The target is the protein with UniProt accession Q9FT69, or a portion of it.

Target sequence: LSTWVAHKDCLVLAATGSGKSLCFQIPALLTGKVVVVISPLISLMHDQCLKLSRHKVSACFLGSGQLDNCIEEKAMQGMYQIIYVCPETVVRLIKPLQKLAKTHGIALFAIDEAHCVSKWGHDFRPHYRKLSVLRENFCASNLEFLEYDVPIMALTATATVNVQEDILESLHLSKET

Starting nanobody, numbered sequentially along the chain: QLQLVETGGGLVKPGGSLRLSCVVSGYTFTSYAMAWVRQAPGKELEWVSGISPSGGRIYYKDSVKGRFTISTDNAKNTLYLQMSSLKPEDTAVYYCARYSRDWTYTMFDYWGQGTQVTVSS

Here is the predicted structure of the unmutated complex.
């Protein structure tokens, strides 16, 4: 948690069920800024939004599996603190998300199940390799209104050293400090 | 007053089939998506399937794809879940739920009372 307060990228290695999702949920609650979470499965996004709704945290998901076209528009207007998106959808939404970062702030991007970026991992998903665009499109050098790069938090329950290195390299993450 | 009432649950052996119905009573616009959500004993709520108001977009949890079919009969204001090849892990209370149009406060704004499905040899 101290890493995102310092505006730095991080890789979180935590067992399933250990509260890994709190790592990105707490920043949203503490800052009042939006947290964008990249997730690989429709059912995971549904279950997370349902859980957050029961705890009165405003959340939504965007992309395949979303049945209401108006939710995306409301999300880009800043109505939800936590936005889950599938990998291909976040790439499509780069420009709207830049506007959202200017108007309401984005505290961080969380890449859940980050091992999906690696062909060496047990669950490779090719769209995850495109997520390096987040660094390129949300850095302070490219967006005048940003004081700092928007931090990227990669999260996974299991990753070998090879997978961890692939995550850092493929997503263009800075070394954690 | 809008109400959602599930029926069709029961006890069935593994490999068996059940059809759940959710009758919507009261005044309802057909502009809302609907879902089936289940809860096994001691577990959290788990989304199973969703269907758009028109029926044109349908999504399933991966573990039920090919075994469950969601559908609507708009003339009867009824949502269905056809379940086949049932497994013990499908044992749960099944709820029908209506997606809110404004997820700021809640994802599902109306819920039924639930119907028990038990898959046991």
């Amino acid at each position: 948690l101290s890493t995102w307060v310092a505006h730095k990228d991080c890789l979180v290695l935590a067992a399933t069920g250990s509260g890994k999702s709190l790592c990105f949920q707490i920043p949203a609650l503490l800052t009042g800024k939006v947290v964008v979470v990249i997730s690989p499965l429709i059912s995971l996004m549904h279950d997370q939004c349902l859980k957050l709704s029961r705890h009165k945290v405003s959340a939504c998901f965007l992309g395949s599996g979303q049945l209401d076209n108006c939710i995306e528009e409301k999300a880009m207007q800043g109505m939800y603190q936590i936005i889950y998106v599938c990998p291909e959808t976040v790439v499509r939404l780069i420009k709207p998300l830049q506007k959202l970062a200017k108007t309401h702030g984005i505290a961080l991007f969380a890449i859940d199940e980050a091992h999906c970026v690696s062909k060496w991992g047990h669950d490779f998903r090719p769209h995850y390799r495109k997520l390096s665009v987040l660094r390129e499109n949300f850095c302070a050098s490219n967006l005048e209104f940003l004081e700092y790069d928007v931090p990227i938090m990669a999260l996974t329950a299991t990753a070998t050293v090879n997978v961890q290195e692939d995550i850092l390299e493929s997503l263009h993450l800075s070394k954690e400090t | 007053q809008l109400q959602l009432v599930e029926t069709g649950g029961g006890l069935v052996k593994p490999g068996g089939s059940l059809r759940l119905s959710c009758v919507v009573s009261g005044y309802t616009f057909t502009s809302y998506a609907m879902a089936w959500v289940r809860q096994a004993p001691g577990k959290e709520l788990e989304w199973v399937s969703g269907i758009s108001p028109s029926g044109g977009r349908i999504y399933y949890k991966d573990s039920v794809k090919g075994r469950f079919t969601i559908s609507t009969d708009n003339a009867k204001n009824t949502l269905y879940l056809q379940m086949s090849s049932l497994k013990p892990e499908d044992t749960a209370v099944y709820y029908c739920a209506r997606y809110s149009r404004d997820w700021t406060y809640t994802m599902f704004d109306y819920w039924g009372q639930g119907t028990q499905v038990t898959v046991s040899s």

All structures and effects on binding described here are inferred by computation, not observed in experiments.

The first trial makes the binder edits Tyr59→Lys and Thr104→Ile, and predicted affinity decreases sharply. In the starting design, Tyr59 in CDR2 lies against a target loop at Ser64, Gly65 and Leu67, while Thr104 in CDR3 only grazes the target. The edited binder has no reliable pose. Replacing a broad aromatic ring with a flexible, charged chain could leave that loop poorly covered, but the effect cannot be separated from that of Ile104. Neither edit is kept.

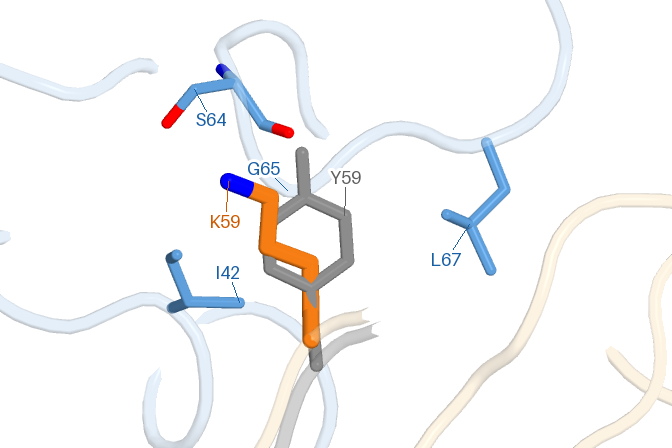
Tyr59→Lys, with the old side chain in gray, the new one in orange, and target residues Ile42, Ser64, Gly65 and Leu67 in blue. Dashes in these pictures mark polar contacts in a single prediction; the description keeps to bonds found in a majority of the models.

The second trial combines Ala33→Trp, Gly50→Val, Tyr59→Leu and Met107→Ile, and ranks far lower than the starting design. Before the edits, binder residues Ala33, Gly50 and Tyr59 all lie near target Leu67. Met107 in CDR3 rests on His46, Cys49 and Leu50 of a target helix, and its backbone hydrogen-bonds to Ser53. Crowding around Leu67 or a poor fit of branched isoleucine against the helix could be responsible, though the new placement is too uncertain to tell. The starting design stays.

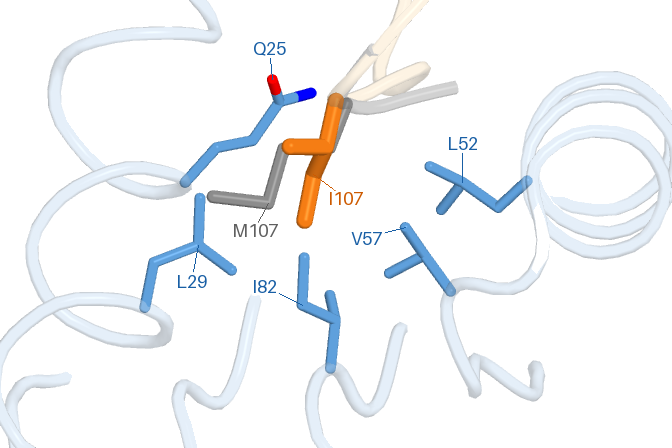
Met107→Ile, with the earlier binder overlaid on the new pose and target Gln25, Leu29, Leu52, Val57 and Ile82 drawn.

The third trial brings Tyr27→Phe, Thr30→Ser, Ser31→Trp, Arg101→Lys and Tyr105→Lys, which together are predicted to strengthen binding slightly. The CDR1 positions 27, 30 and 31 have no lasting contact with the target before or after. In CDR3, position 101 trades a backbone hydrogen bond to target Lys74 for glancing contact with Asp68 and Lys74, and position 105 still just brushes Ser53. The unedited Thr104 now settles against target Met79 and Tyr80, which may explain the small gain, although no single edit can be credited. All five are carried forward in the best design so far.

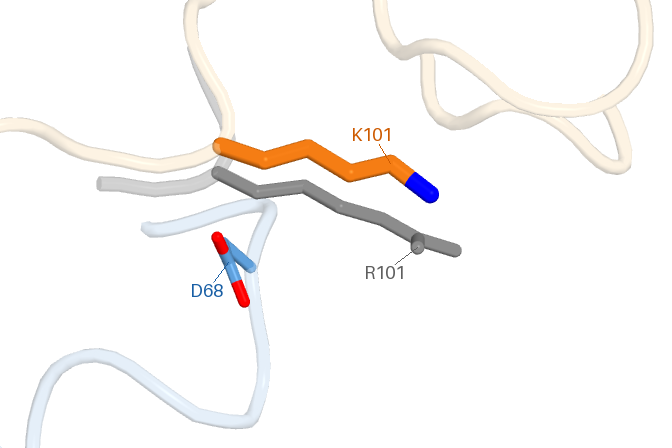
Arg101→Lys beside target Asp68.

With Tyr59→Leu, Trp103→Asn and Met107→Ser, the fourth trial ranks far lower than the best design so far. Binder Trp103 had covered a largely hydrophobic target patch of Cys60, Phe61, Ile71 and Tyr80, with Met107 on the helix and Tyr59 on the Leu67 loop. Small polar side chains at 103 and 107 would give up much of that nonpolar surface. This is a plausible reason why no dependable pose emerges, but the individual costs are unknown. The edits are discarded.

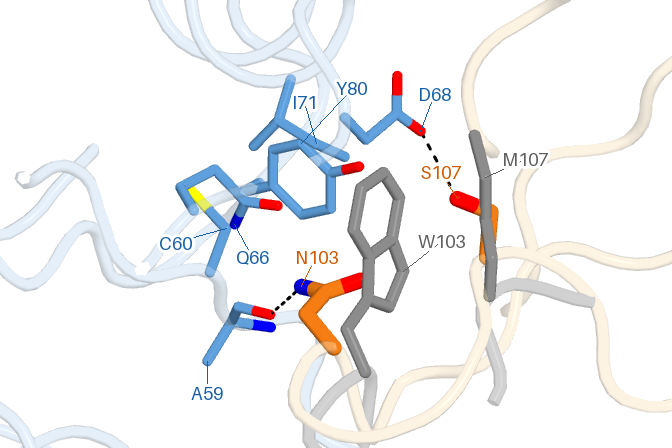
Trp103→Asn and Met107→Ser, with the earlier binder overlaid on the new pose near target Cys60, Gln66, Ile71 and Tyr80.

The fifth trial makes Gly50→Ser and Lys61→Arg, and predicted affinity increases. Framework residue Arg61 keeps the lysine's contact with target Ser43 and adds a salt bridge to Asp47, a pairing that suits its broad guanidinium group. Ser50 in CDR2 only skims target His46 and Leu67. Elsewhere, binder Phe108 gains contact with His46, while Trp47 loses its hydrogen bond to His46, Arg57 its hydrogen bond to Asn69, and Tyr99 its contact with Leu67. The salt bridge is an appealing explanation, but Arg61 is not tested alone. Both edits join the best design so far.

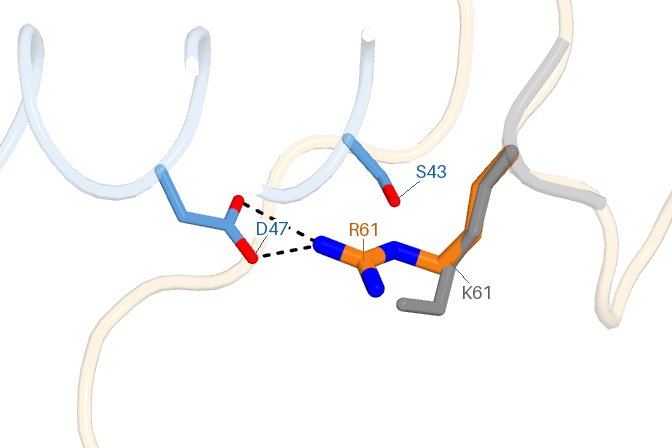
Lys61→Arg with target Ser43 and Asp47.

Ser52→Asn, the sixth trial, leaves predicted affinity about the same. The longer CDR2 side chain rests against target Leu67, which serine hardly reaches. Nearby, binder Arg57 gains a hydrogen bond to target Asn69 and loses one to the Leu67 backbone, so the changes may amount to an even exchange. Ser52 is retained.

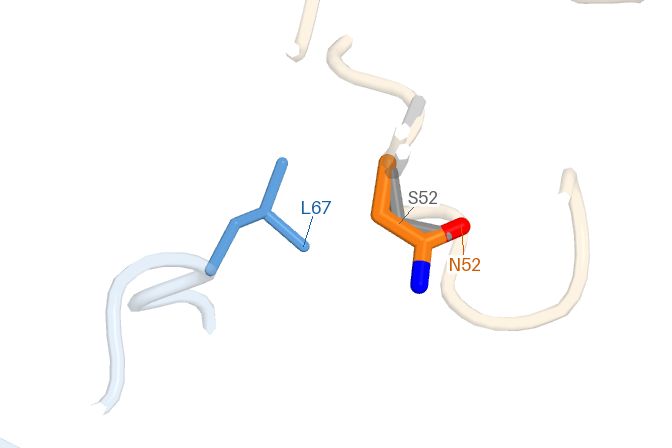
Ser52→Asn next to target Leu67.

The seventh trial, Ala33→Asn, ranks about level with the best design so far. Either side chain at this CDR1 position lies against target Leu67, and the amide finds no hydrogen-bond partner on the target. Binder Phe108 also slips away from target His46, with no evident net cost. The edit is not adopted here.

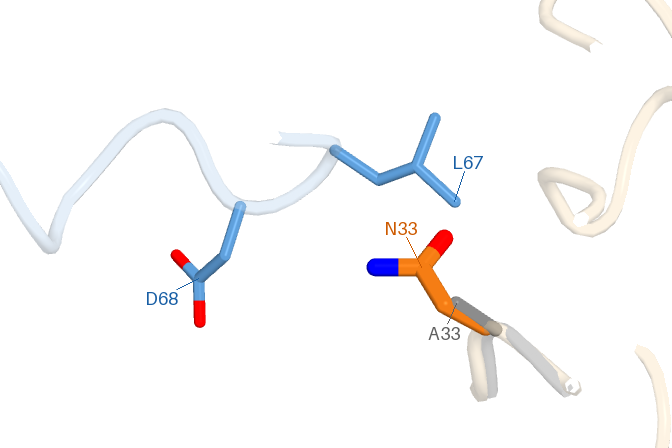
Ala33→Asn with target Leu67 and Asp68.

In the eighth trial, Thr104→Leu, Thr106→Asn and Met107→Lys are predicted to weaken binding greatly. All three original CDR3 residues engage the target: Thr104 at Met79 and Tyr80, Thr106 through a hydrogen bond to Ser53, and Met107 along the helix. The variant cannot be placed with confidence. Burying a lysine's charge against target Cys49 and Leu50 would probably be costly, though the other edits may contribute too. None is kept.

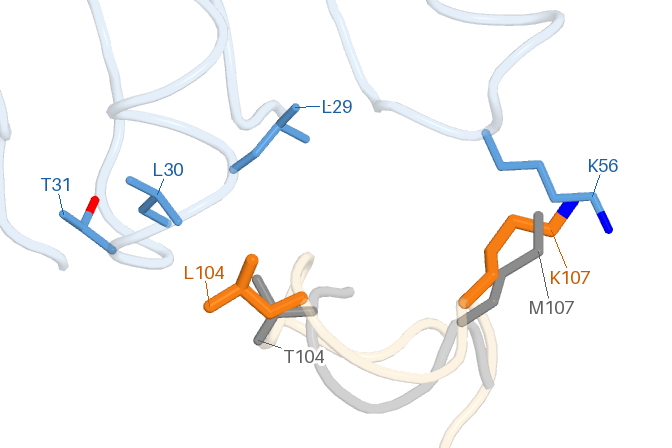
Met107→Lys and Thr104→Leu, with the earlier binder overlaid on the new pose and target Leu29, Leu30, Thr31 and Lys56 drawn.

The ninth trial pairs Ala33→Asn with Lys65→Gln, and predicted binding is essentially unchanged. Asn33 again takes over the alanine's contact with target Leu67, and the binder's framework position 65 makes no steady contact as either residue. Binder Tyr99 and Phe108 both stop packing against target His46, yet the ranking hardly responds. The best design so far stands.

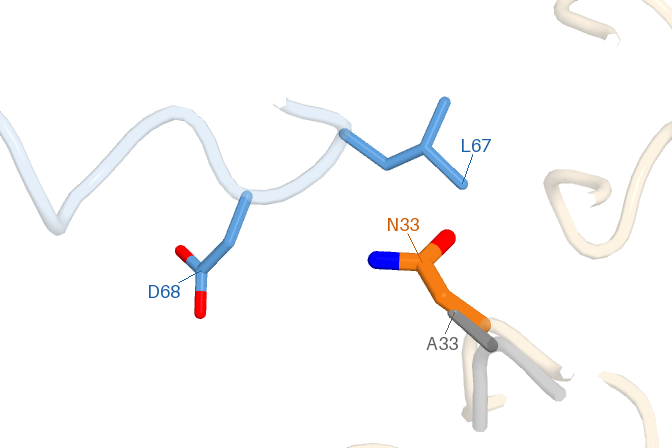
Ala33→Asn near target Leu67 and Asp68.

The tenth trial pairs Ala33→Asn with Ser50→Asn and ranks slightly higher. Where Ser50 only skimmed the target, Asn50 hydrogen-bonds to the backbone of Gly65 and lies against Leu67, which Asn33 also touches. An amide suits this site because a loop can leave backbone groups free for pairing. Binder Arg57 regains its hydrogen bond to target Asn69, and Met107 reaches target Phe61. Since Ala33→Asn alone is neutral, the gain probably comes from Asn50 or from the combination. Both edits enter the best design so far.

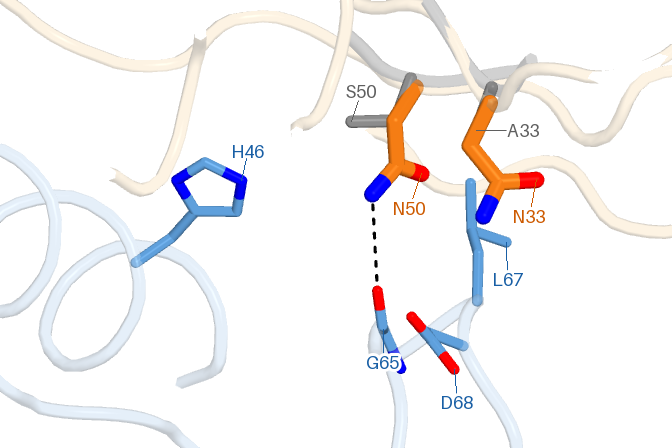
Ser50→Asn and Ala33→Asn among target His46, Gly65, Leu67 and Asp68.

Arg57→Tyr, in the eleventh trial, makes little difference to predicted affinity. Arg57 in CDR2 hydrogen-bonds to target Asn69 and to the backbone of Gln66 and Leu67, and also leans on Leu67. Tyrosine keeps only a faint contact with Leu67, and binder Met107 loses touch with target Phe61. The contacts do not explain why these losses cost so little. Arg57 stays.

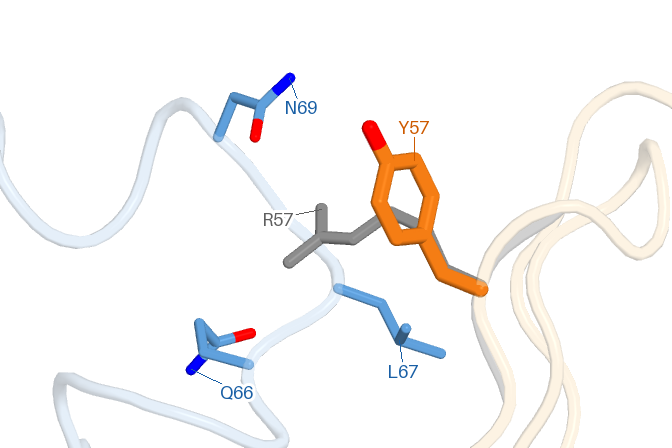
Arg57→Tyr with target Gln66, Leu67 and Asn69.

The twelfth trial makes Trp31→Ser and Ser52→Asn, and the ranking holds roughly steady. Binder position 31 has no persistent target contact whether large or small, and this time Asn52, like serine, only grazes target Leu67. Both positions appear tolerant of these swaps, and neither edit is carried forward.

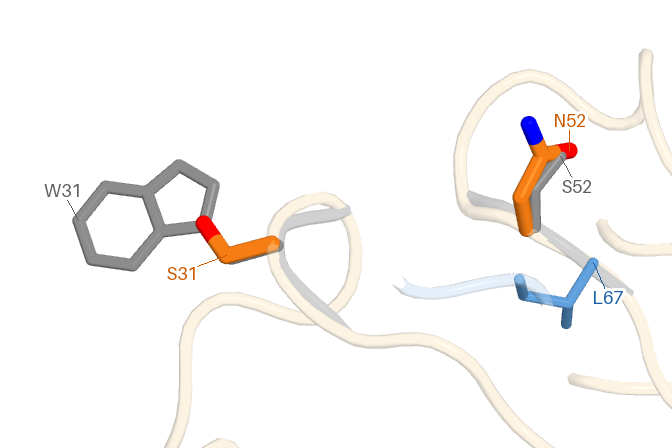
Ser52→Asn and Trp31→Ser, shown with target Leu67.

Trp31→Lys, Asn50→Ser and Lys65→Gln make up the thirteenth trial, which ranks about the same as the best design so far. Binder positions 31 and 65 still make no stable contact. Returning to Ser50 removes the hydrogen bond to target Gly65 and loosens the contact with Leu67, and Met107 no longer reaches target Phe61. This suggests that any advantage of Asn50 over serine is small. The edits are set aside.

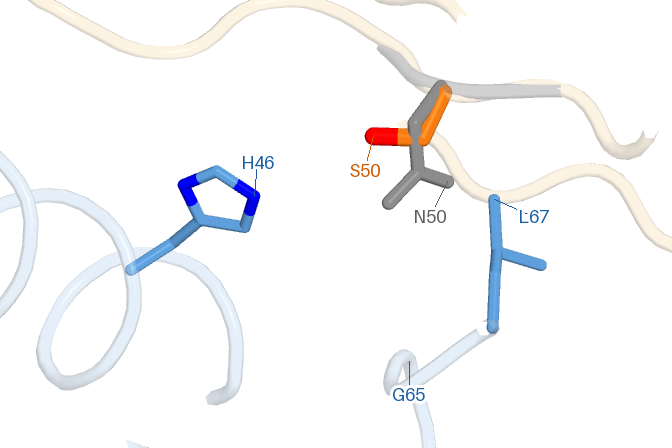
Asn50→Ser with target His46, Gly65 and Leu67.

The fourteenth trial introduces Asn50→Ile, Arg57→Met and Lys101→Glu, and predicted affinity decreases steeply. Nonpolar side chains cannot reproduce the hydrogen bonds that Asn50 and Arg57 make to the target loop, but earlier trials lose each residue's bonds separately at little cost. Losing them together, crowding the loop with a branched isoleucine, or placing a negative charge near target Asp68 might matter more. Without a trustworthy pose these remain conjectures, and the edits are dropped.

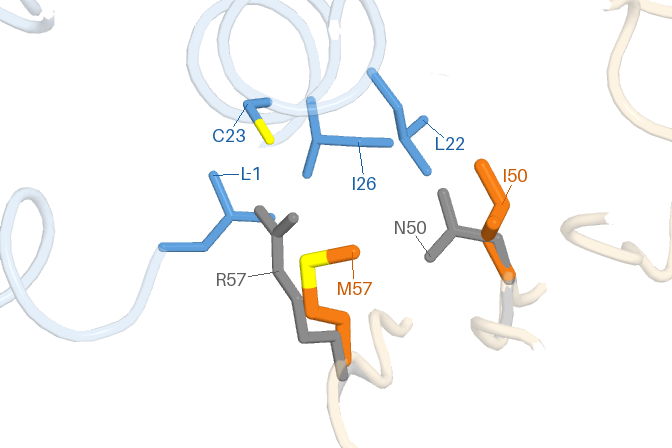
Arg57→Met and Asn50→Ile, with the earlier binder overlaid on the new pose and target Leu1, Leu22, Cys23 and Ile26 drawn.

The best design overall comes from the tenth trial. It carries Tyr27→Phe, Thr30→Ser, Ser31→Trp, Ala33→Asn, Gly50→Asn, Lys61→Arg, Arg101→Lys and Tyr105→Lys. It ranks far higher than the starting design, and its interface is predicted with confidence.

Final sequence: QLQLVETGGGLVKPGGSLRLSCVVSGFTFSWYNMAWVRQAPGKELEWVSNISPSGGRIYYRDSVKGRFTISTDNAKNTLYLQMSSLKPEDTAVYYCARYSKDWTKTMFDYWGQGTQVTVSS

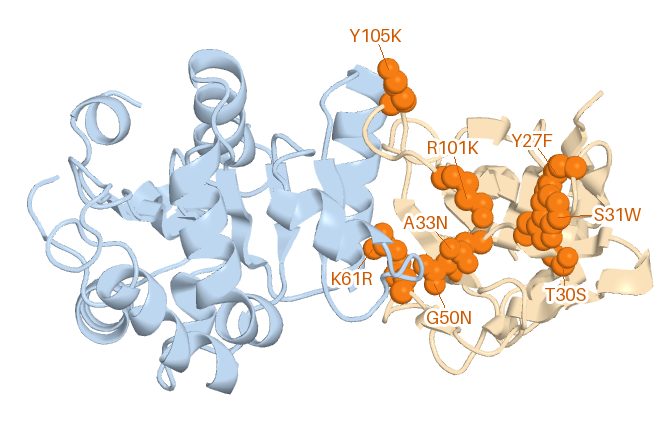
The final complex, with the target in pale blue, the binder in pale orange and the side chains that differ from the start as orange spheres.

Against this target, the predictions favor keeping large hydrophobic side chains in CDR3: Trp103 on the patch around target Phe61, Ile71 and Tyr80, and Met107 on the helix at His46, Cys49 and Leu50. Binder Thr104 and Thr106 support them, the latter by hydrogen-bonding to target Ser53. The unedited binder residues Leu45, Trp47, Tyr99, Phe108 and Trp111 cover more of the helix. Complementary charges also suit it, with binder Glu44 facing Lys51 and Arg61 facing Asp47.

Around target Leu67, the favored designs have aromatic Tyr59, a compact residue at 33, and a small polar residue at 50, with asparagine perhaps marginally ahead of serine. Binder positions 31, 52, 57 and 65 each accept some substitution with little predicted effect. The predictions argue against combinations that replace Tyr59, Trp103 or Met107, put branched nonpolar residues at 50, or bring an acidic residue to 101, although each of these changes is tested only alongside other edits.